Substitutions in a minibinder against a ParB/Sulfiredoxin domain protein

The binder covers a largely helical surface, where nonpolar side chains lie among acidic ones and short loops, on a ParB/Sulfiredoxin domain-containing protein from unclassified Candidatus Omnitrophota. All structures and outcomes here are computed predictions, and real binding may differ.

Target sequence: MATDGLQIIAIETSKISPNSYNPNIISEDILAKLRQEIAQKGLTQPIIVRSRGDAYEVVDGEHRWRICRDLGIQEIPCIIQDYADNEAKIKTLQLNYLRGYAIPIKLASLIHDLNKEISIQELAKRLPYEEPQLMDSLELLKLPENFGNEIEAQALKEQTELPSVVSFVLYKNQLEVMEEALKIAIQLLPDGAKNLKALALEKICADYIVGHKVASQDEIIVEAA

Starting binder, 63 residues in two helices: SEAEKELIEEMGKKLAEIRKKHANGEISNKEFHKLIFANQRDVVKIYKEIKAAEEAEEDEDED

Co-folded model of the target and the binder:
Amino acid sequence: MATDGLQIIAIETSKISPNSYNPNIISEDILAKLRQEIAQKGLTQPIIVRSRGDAYEVVDGEHRWRICRDLGIQEIPCIIQDYADNEAKIKTLQLNYLRGYAIPIKLASLIHDLNKEISIQELAKRLPYEEPQLMDSLELLKLPENFGNEIEAQALKEQTELPSVVSFVLYKNQLEVMEEALKIAIQLLPDGAKNLKALALEKICADYIVGHKVASQDEIIVEAA
Amino acid sequence: SEAEKELIEEMGKKLAEIRKKHANGEISNKEFHKLIFANQRDVVKIYKEIKAAEEAEEDEDED
């Protein structure tokens, strides 16, 4: 098993730098909401970094890193992935797929950079995307640079809630317990329910909270979308 | 141009709808990414059509 190198390690926030090849496109409203959530609940997902000499570069989680820095958090949980540049980019694309949230211009930029050294055919073998999807993504870069950013900005204006991705590193027995609980909770959902795993997780957590607390302390706690 | 602004608005709305359907569980991760890439392809296609039409219009004005 080649995945045993994943450990969560506290790293000084000041030793982390942003990814130089992907400028962020996020509205001030969304950033403010994310900042508020991190300030209230702390950082719930480790930031993925790679070593750059005595410092680190963000692979995944740049907005969360900026928020932690701005909030004055001295150390944040990270996972170090010391892959070569191409391996870090491939991992980023794989993680974006698993999260089910895509920023098209960022995906296109990563695929383009990888394609300088790795053929589309080989990339399709290593990524969860098909060759036509990779080619379609590269075509986006033929537009003026700001065009994709403006489309992303428009899409963000249309959304009132920002979903979140949460990841856990689990041993086999922990995963089996989680999957069995999800299976049971899914059976209790209304017919035709969508997003079954997320709803099941919410039900499990809500049931646990009721069983171990008299009531929630704060009724204004904003639920994630 | 106005056509480009309309394209940005339309495709941004489609992207938001795709994200909403995925967040609501109506489509899988695989379907989500297929729709995202299809939206990107349509953006490029329509943009090229807009620029071709604009270039043809400029040539007529110079006659």

Each variant is made from the best design so far, called the parent sequence, and compared with it. Substitutions are always in the binder.

Problem. Binder Arg19 bonds to the target's Ala102 backbone and Glu152, Glu26 grazes Lys194, Arg41 pairs with Asp136, and Tyr47 lies against Leu143, Pro144 and Phe147. Do R19F, E26N, R41K and Y47L together strengthen or weaken the predicted complex?

Solution. They weaken it, and the parent stays. No reliable placement of the binder emerges. Losing Arg19's salt bridge and hydrogen bond may matter, but the four substitutions cannot be separated.

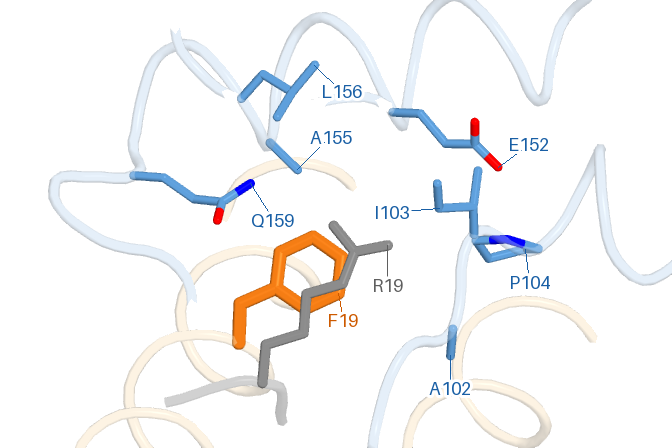
R19F near target Ala102, Glu152 and Gln159, with the old side chain gray, the new one orange and target residues blue. Dashes in these pictures mark polar contacts in a single prediction; the text goes by what most predictions agree on, which may be fewer bonds.

Problem. Lys20, in the first helix, has no lasting target contact. Is the K20Q variant predicted to be a stronger or weaker binder than the parent?

Solution. Stronger, and it becomes the parent. Gln20 rests against the target's Leu162 and Pro163 and hydrogen-bonds to the Pro163 backbone. Its shorter, neutral side chain probably settles against this loop more readily than lysine.

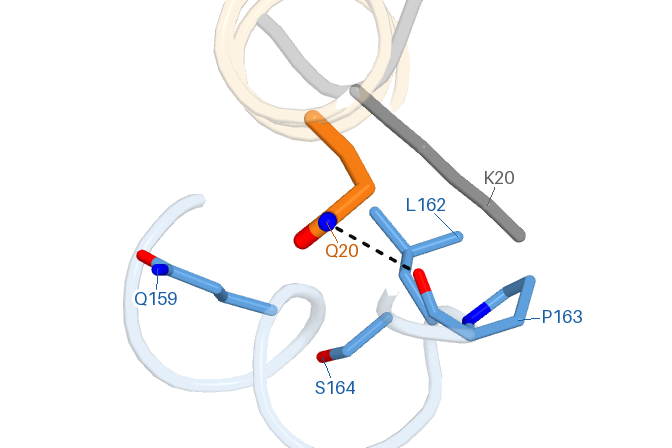
K20Q beside target Gln159, Leu162, Pro163 and Ser164.

Problem. Glu9, in the first helix, touches target Gln154. Does E9L reduce the binder's modelled hold?

Solution. No, the hold is about the same, and the parent stays. Leu9 also touches Gln154, a polar neighbor that presumably offers little reward for a greasier side chain.

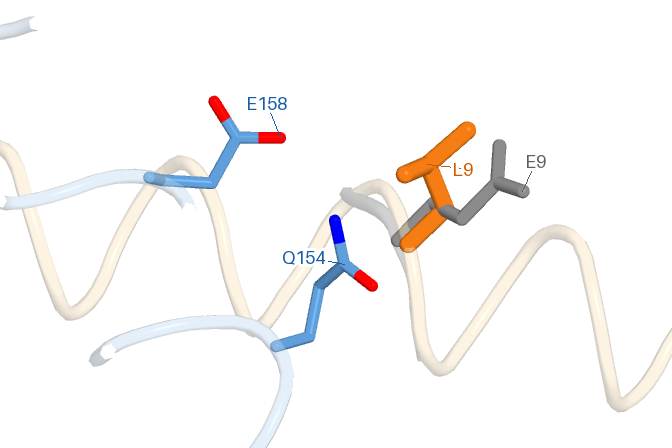
E9L near target Gln154 and Glu158.

Problem. In the second helix, Asn29 bonds to the backbone of target Tyr97 and Leu98, Lys30 brushes Tyr97, Phe37 meets Tyr129, Gln133 and Ser137, and Tyr47 covers Leu143, Pro144 and Phe147. Would you keep or drop a variant with N29P, K30H, F37L and Y47H?

Solution. Either way, predicted binding hardly shifts, so the parent stays. Pro29 gives up the backbone bonds, Leu37 loses Ser137 and His47 loses Pro144. Meanwhile His30 bonds to target Tyr97, and binder His33 to Tyr129 and the Asn96 backbone. Gains and losses may cancel.

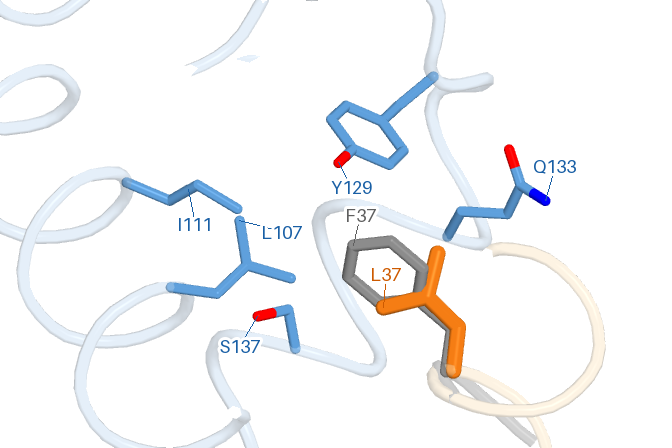
F37L among target Leu107, Tyr129, Gln133 and Ser137.

Problem. Binder Glu9 touches target Gln154, Ala23 has no regular partner, Phe37 meets Tyr129, Gln133 and Ser137, and Val43 meets Phe147 and Ile151. Do E9K, A23E, F37M and V43T strengthen or weaken the computed complex?

Solution. They strengthen it, and all four pass into the parent. Glu23 hydrogen-bonds to target Gln159, as binder Gln20 now does, and Met37 reaches Leu107 while retaining Tyr129 and Gln133. Lys9 only grazes Gln154, and Thr43 loses Ile151. The added bonds and methionine's flexible reach are plausible contributors, though neither is isolated.

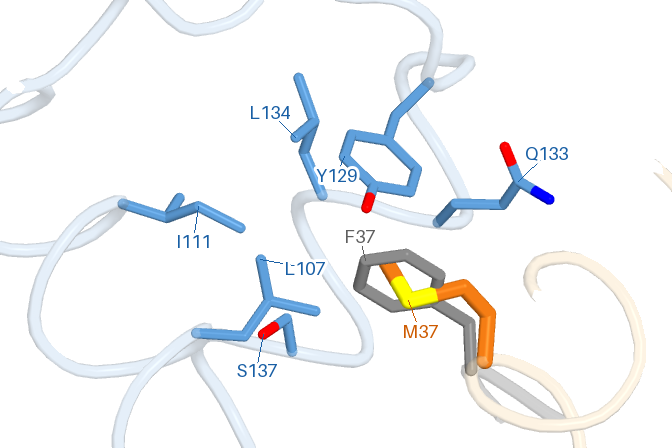
F37M among target Leu107, Tyr129 and Gln133.

Problem. Gly12, in the first helix, sits just within reach of target Ile151, Gln154 and Ala155. Is the G12K variant expected to bind more strongly or more weakly?

Solution. Far more weakly, and it is discarded. The binder no longer takes a dependable position. Glycine probably lets the binder and target helices approach closely, leaving no room for lysine.

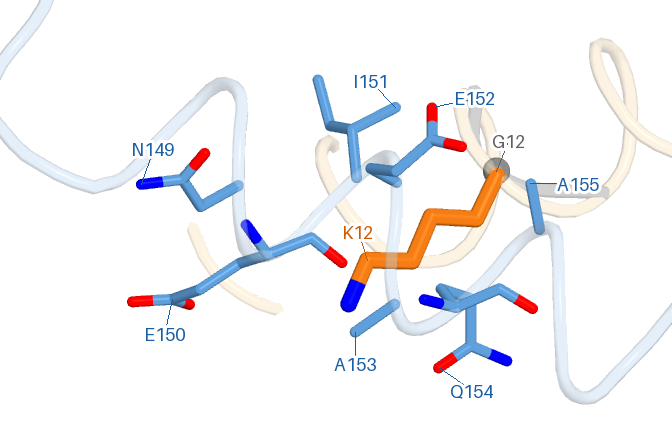
G12K laid onto the earlier design's pose, beside target Ile151, Gln154 and Ala155.

Problem. Binder Glu4 touches target Phe147, Gln20 bonds to Gln159 and Ser164, His33 bonds to Tyr129 and the Tyr97 backbone, and Ile36 rests on Ala102. Do E4M, Q20W, H33Q and I36W loosen the predicted hold?

Solution. Yes, and the parent stays. Met4 keeps Phe147, but Trp20 trades both bonds for one to the Pro163 backbone. Gln33 bonds to Tyr129 and the Ala102 backbone, while Trp36 spreads over Tyr101, Ile103 and Pro104. Binder Arg19 loses its bond to Ala102, suggesting that added bulk disturbs the fit along this loop.

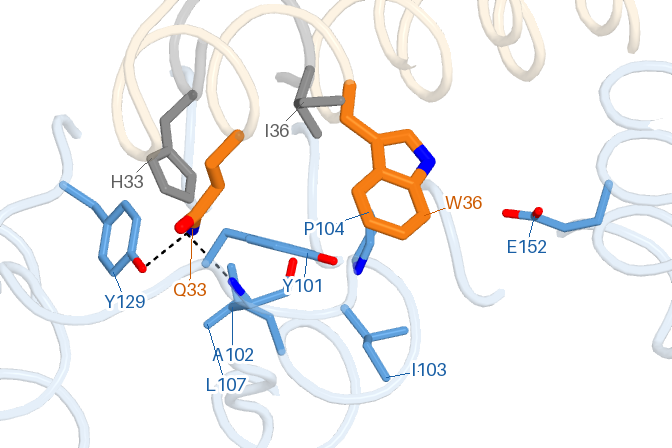
H33Q and I36W near target Tyr101, Ala102, Pro104 and Tyr129.

Problem. Glu4, near the start of the first helix, lies against target Phe147. Would you keep or drop E4Q?

Solution. Either would do, since modelled binding is unchanged, and the parent stays. Gln4 makes the same contact, which apparently does not depend on charge.

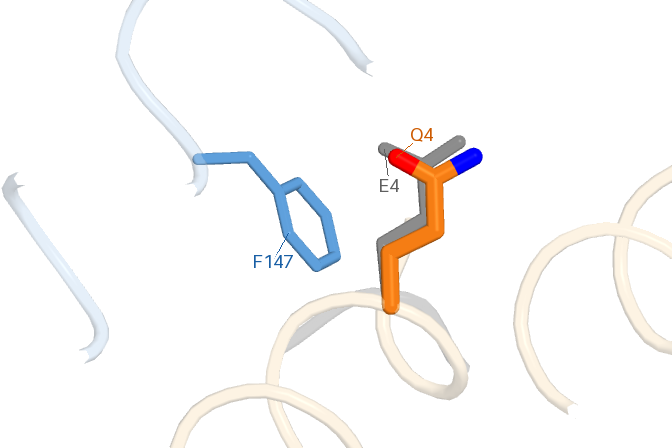
E4Q beside target Phe147.

Problem. Gln40, in the second helix, touches target Pro104 and Leu140 and hydrogen-bonds to Ser137. Does Q40I strengthen or weaken the predicted complex?

Solution. It strengthens it and joins the parent. Ile40 meets Pro104, Asp136 and Leu140, while binder Val44 loses touch with Leu143. Nonpolar packing between the proline and leucine seems worth more than the lost hydrogen bond.

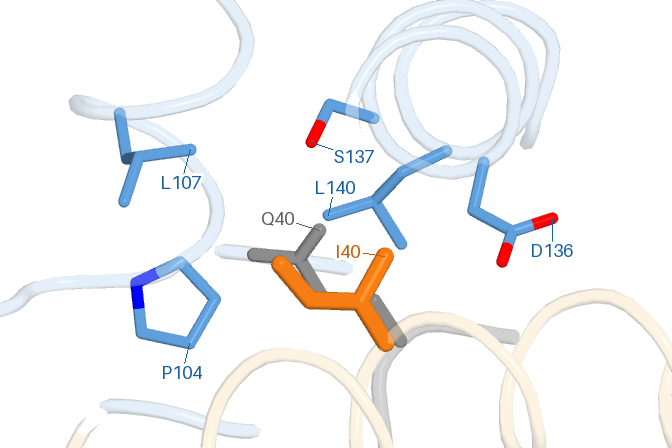
Q40I among target Pro104, Asp136, Ser137 and Leu140.

Problem. Lys14, in the first helix, makes no persistent target contact. Is the K14H variant a stronger or weaker binder in the model?

Solution. Neither, it is on par, and the parent stays. His14 also has no partner, which probably explains the tie.

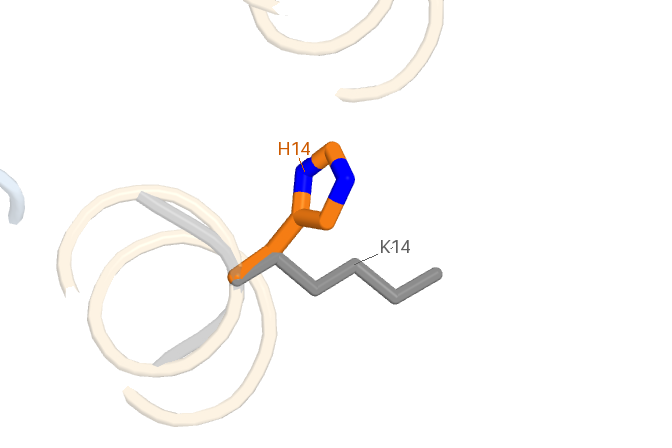
K14H, with no target residue close enough to draw.

Problem. Binder Lys13 touches target Glu158, Glu23 bonds to Gln159, Asn29 bonds to the Leu98 backbone, and Ile40 meets Pro104, Asp136 and Leu140. Do K13Q, E23A, N29S and I40L reduce the expected hold?

Solution. Yes, so the parent stays. Gln13 keeps Glu158 and Ser29 keeps the backbone bond, but Ala23 has no partner and Leu40 exchanges Pro104 for Ser137. Binder Ala16 and Gln20 also stop packing against Gln159. The losses at either Gln159 or Pro104 could be responsible.

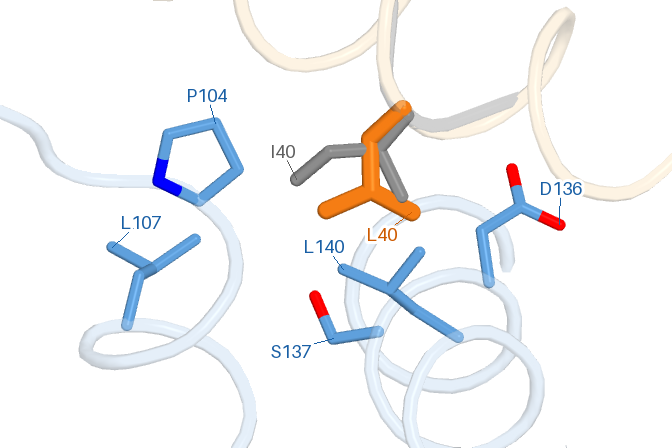
I40L among target Pro104, Asp136, Ser137 and Leu140.

Problem. Binder Leu7 touches target Phe147, Ala16 meets Ala155, Glu158 and Gln159, His22 rests on Gly100, and Met37 meets Leu107, Tyr129 and Gln133. Would you keep or drop L7M, A16K, H22Y and M37S?

Solution. Drop them, because predicted binding suffers greatly. Met7 and Tyr22 keep their partners. Lys16 bonds to the Glu158 backbone and Ser37 to Asp136, but Ser37 loses Leu107 and Tyr129, and binder Lys13 and Glu17 lose Glu158 and Leu162. Crowding at 16 and a gap at 37 may outweigh the new bonds.

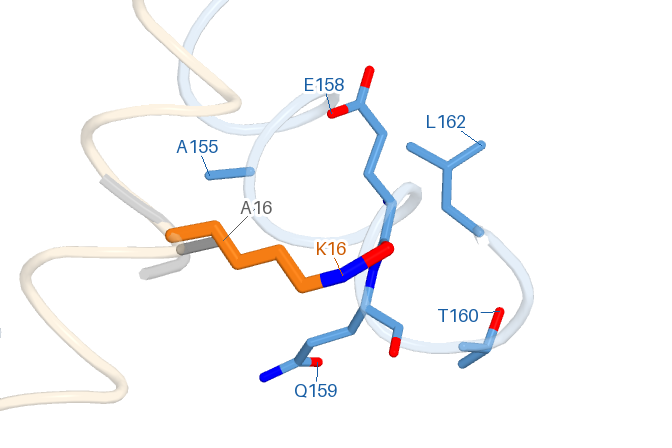
A16K near target Ala155, Glu158 and Gln159.

Problem. Met11, in the first helix, lies against target Ile151. Does M11Q strengthen or weaken the modelled complex?

Solution. It does neither, and the parent stays. Gln11 keeps the contact, so a flexible side chain of similar length seems sufficient.

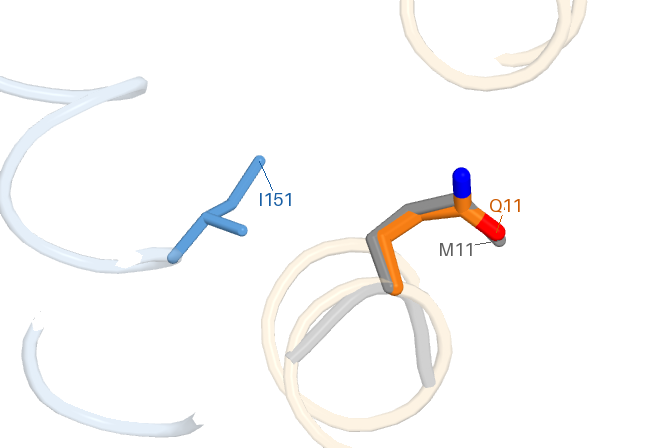
M11Q beside target Ile151.

Problem. Glu62, near the binder's C-terminus, has no regular target partner. Is the E62S variant predicted to be stronger or weaker?

Solution. Neither, and the parent stays. Ser62 is likewise away from the interface. Binder Glu17 loses contact with target Leu162, at no evident cost.

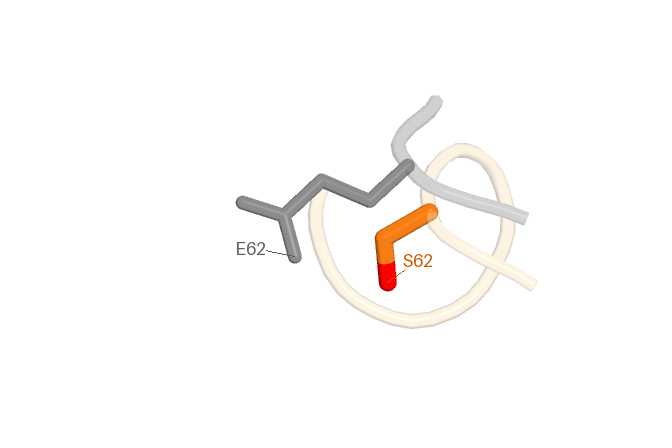
E62S, with no target residue near enough to show.

Problem. Lys5, early in the first helix, has no lasting target contact. Does K5E lessen the computed hold?

Solution. No, it is essentially unaffected, and the parent stays. Glu5 also finds no partner, so the target probably feels little of the charge reversal.

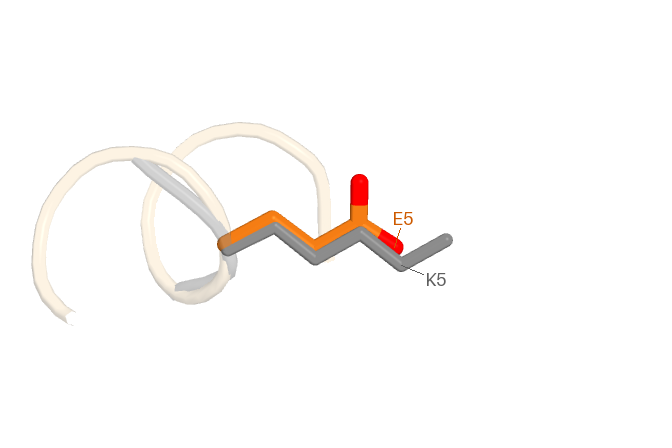
K5E, with no target residue within drawing range.

Problem. Binder Met11 rests on target Ile151. Would you keep or drop M11F?

Solution. Drop it, as predicted binding suffers. Phe11 only skims Ile151, and binder Thr43 loses target Phe147. Since glutamine is tolerated here, the likely difficulty is the ring's rigid bulk.

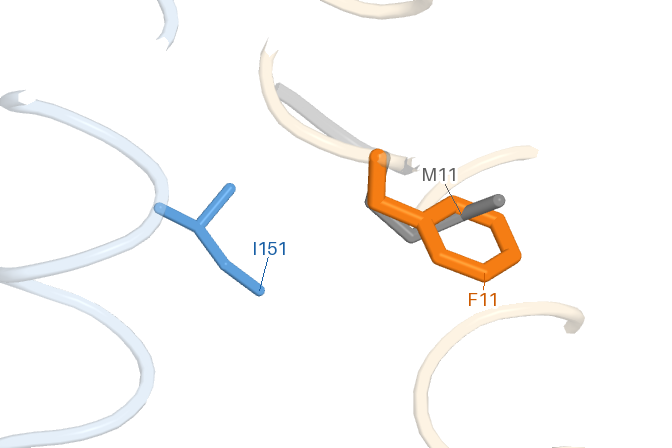
M11F beside target Ile151.

Problem. Binder Met11 touches target Ile151, Gln20 bonds to Gln159 and Ser164, Met37 meets Leu107, Tyr129 and Gln133, and Thr43 meets Leu140 and Phe147. Do M11K, Q20K, M37K and T43V strengthen or weaken the predicted complex?

Solution. They weaken it greatly, and the parent stays. Lys11 hardly reaches Ile151, Lys20 keeps Ser164 but loses Gln159, and Lys37 leaves Leu107 and Tyr129 for Asp136. Val43 meets Phe147 and Ile151. Binder Arg41 gains a salt bridge to Asp136, while Lys48 approaches the like-charged target Lys142. Reversing the helpful K20Q and placing charges at packing positions probably both contribute.

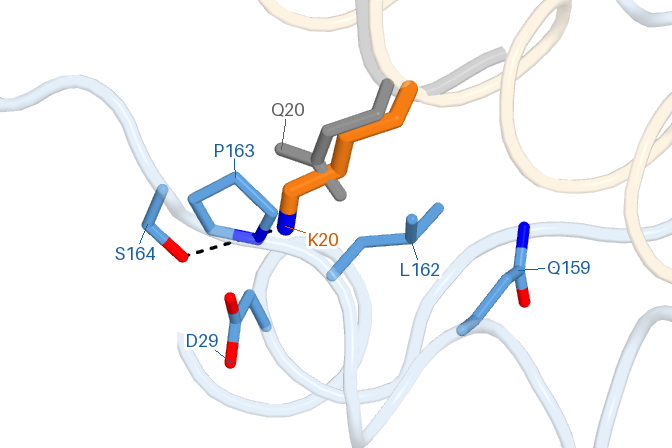
Q20K near target Gln159, Leu162, Pro163 and Ser164.

The best design carries E9K, K20Q, A23E, F37M, Q40I and V43T. It is predicted to bind far better than the start, with a confidently modelled interface.

Final sequence: SEAEKELIKEMGKKLAEIRQKHENGEISNKEFHKLIMANIRDTVKIYKEIKAAEEAEEDEDED

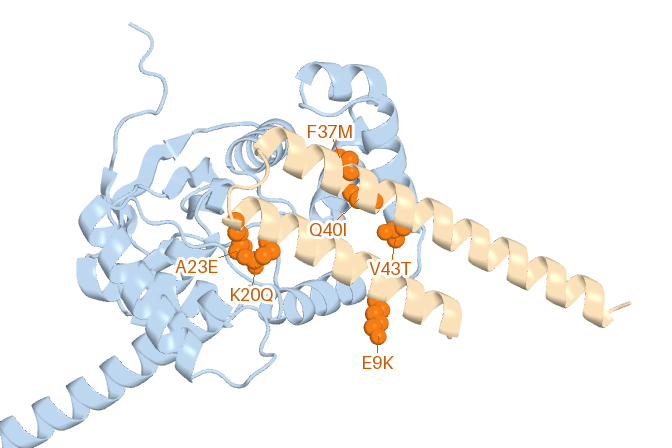
The whole final complex, with the target pale blue, the binder pale orange and side chains that differ from the start as orange spheres.

The predictions favor nonpolar packing bordered by hydrogen bonds. Binder Leu7, Ile8 and Tyr47 surround target Phe147, Leu15 and Ile40 meet Pro104, and Phe32 covers Gly100 to Ala102. The clearest gains are isoleucine at 40, against Pro104 and Leu140, and glutamine at 20, against Gln159 to Ser164. Grouped substitutions suggest, less firmly, a sizeable nonpolar residue at 37 and a partner for Gln159 at 23. Binder Arg19, Asn29 and His33 bond to the target backbone between Asn96 and Ala102, while Arg19 and Lys48 pair with Glu152 and Glu139.

The predictions also favor leaving room where helices meet, with glycine at 12, a flexible side chain at 11 and probably alanine at 16. Lysine at 12 and phenylalanine at 11 are best avoided, and serine or lysine at 37 and tryptophan at 20 or 36 appear only in variants predicted to be weaker. Binder positions 4, 5, 9, 14 and 62 accept the single substitutions tried with little predicted effect.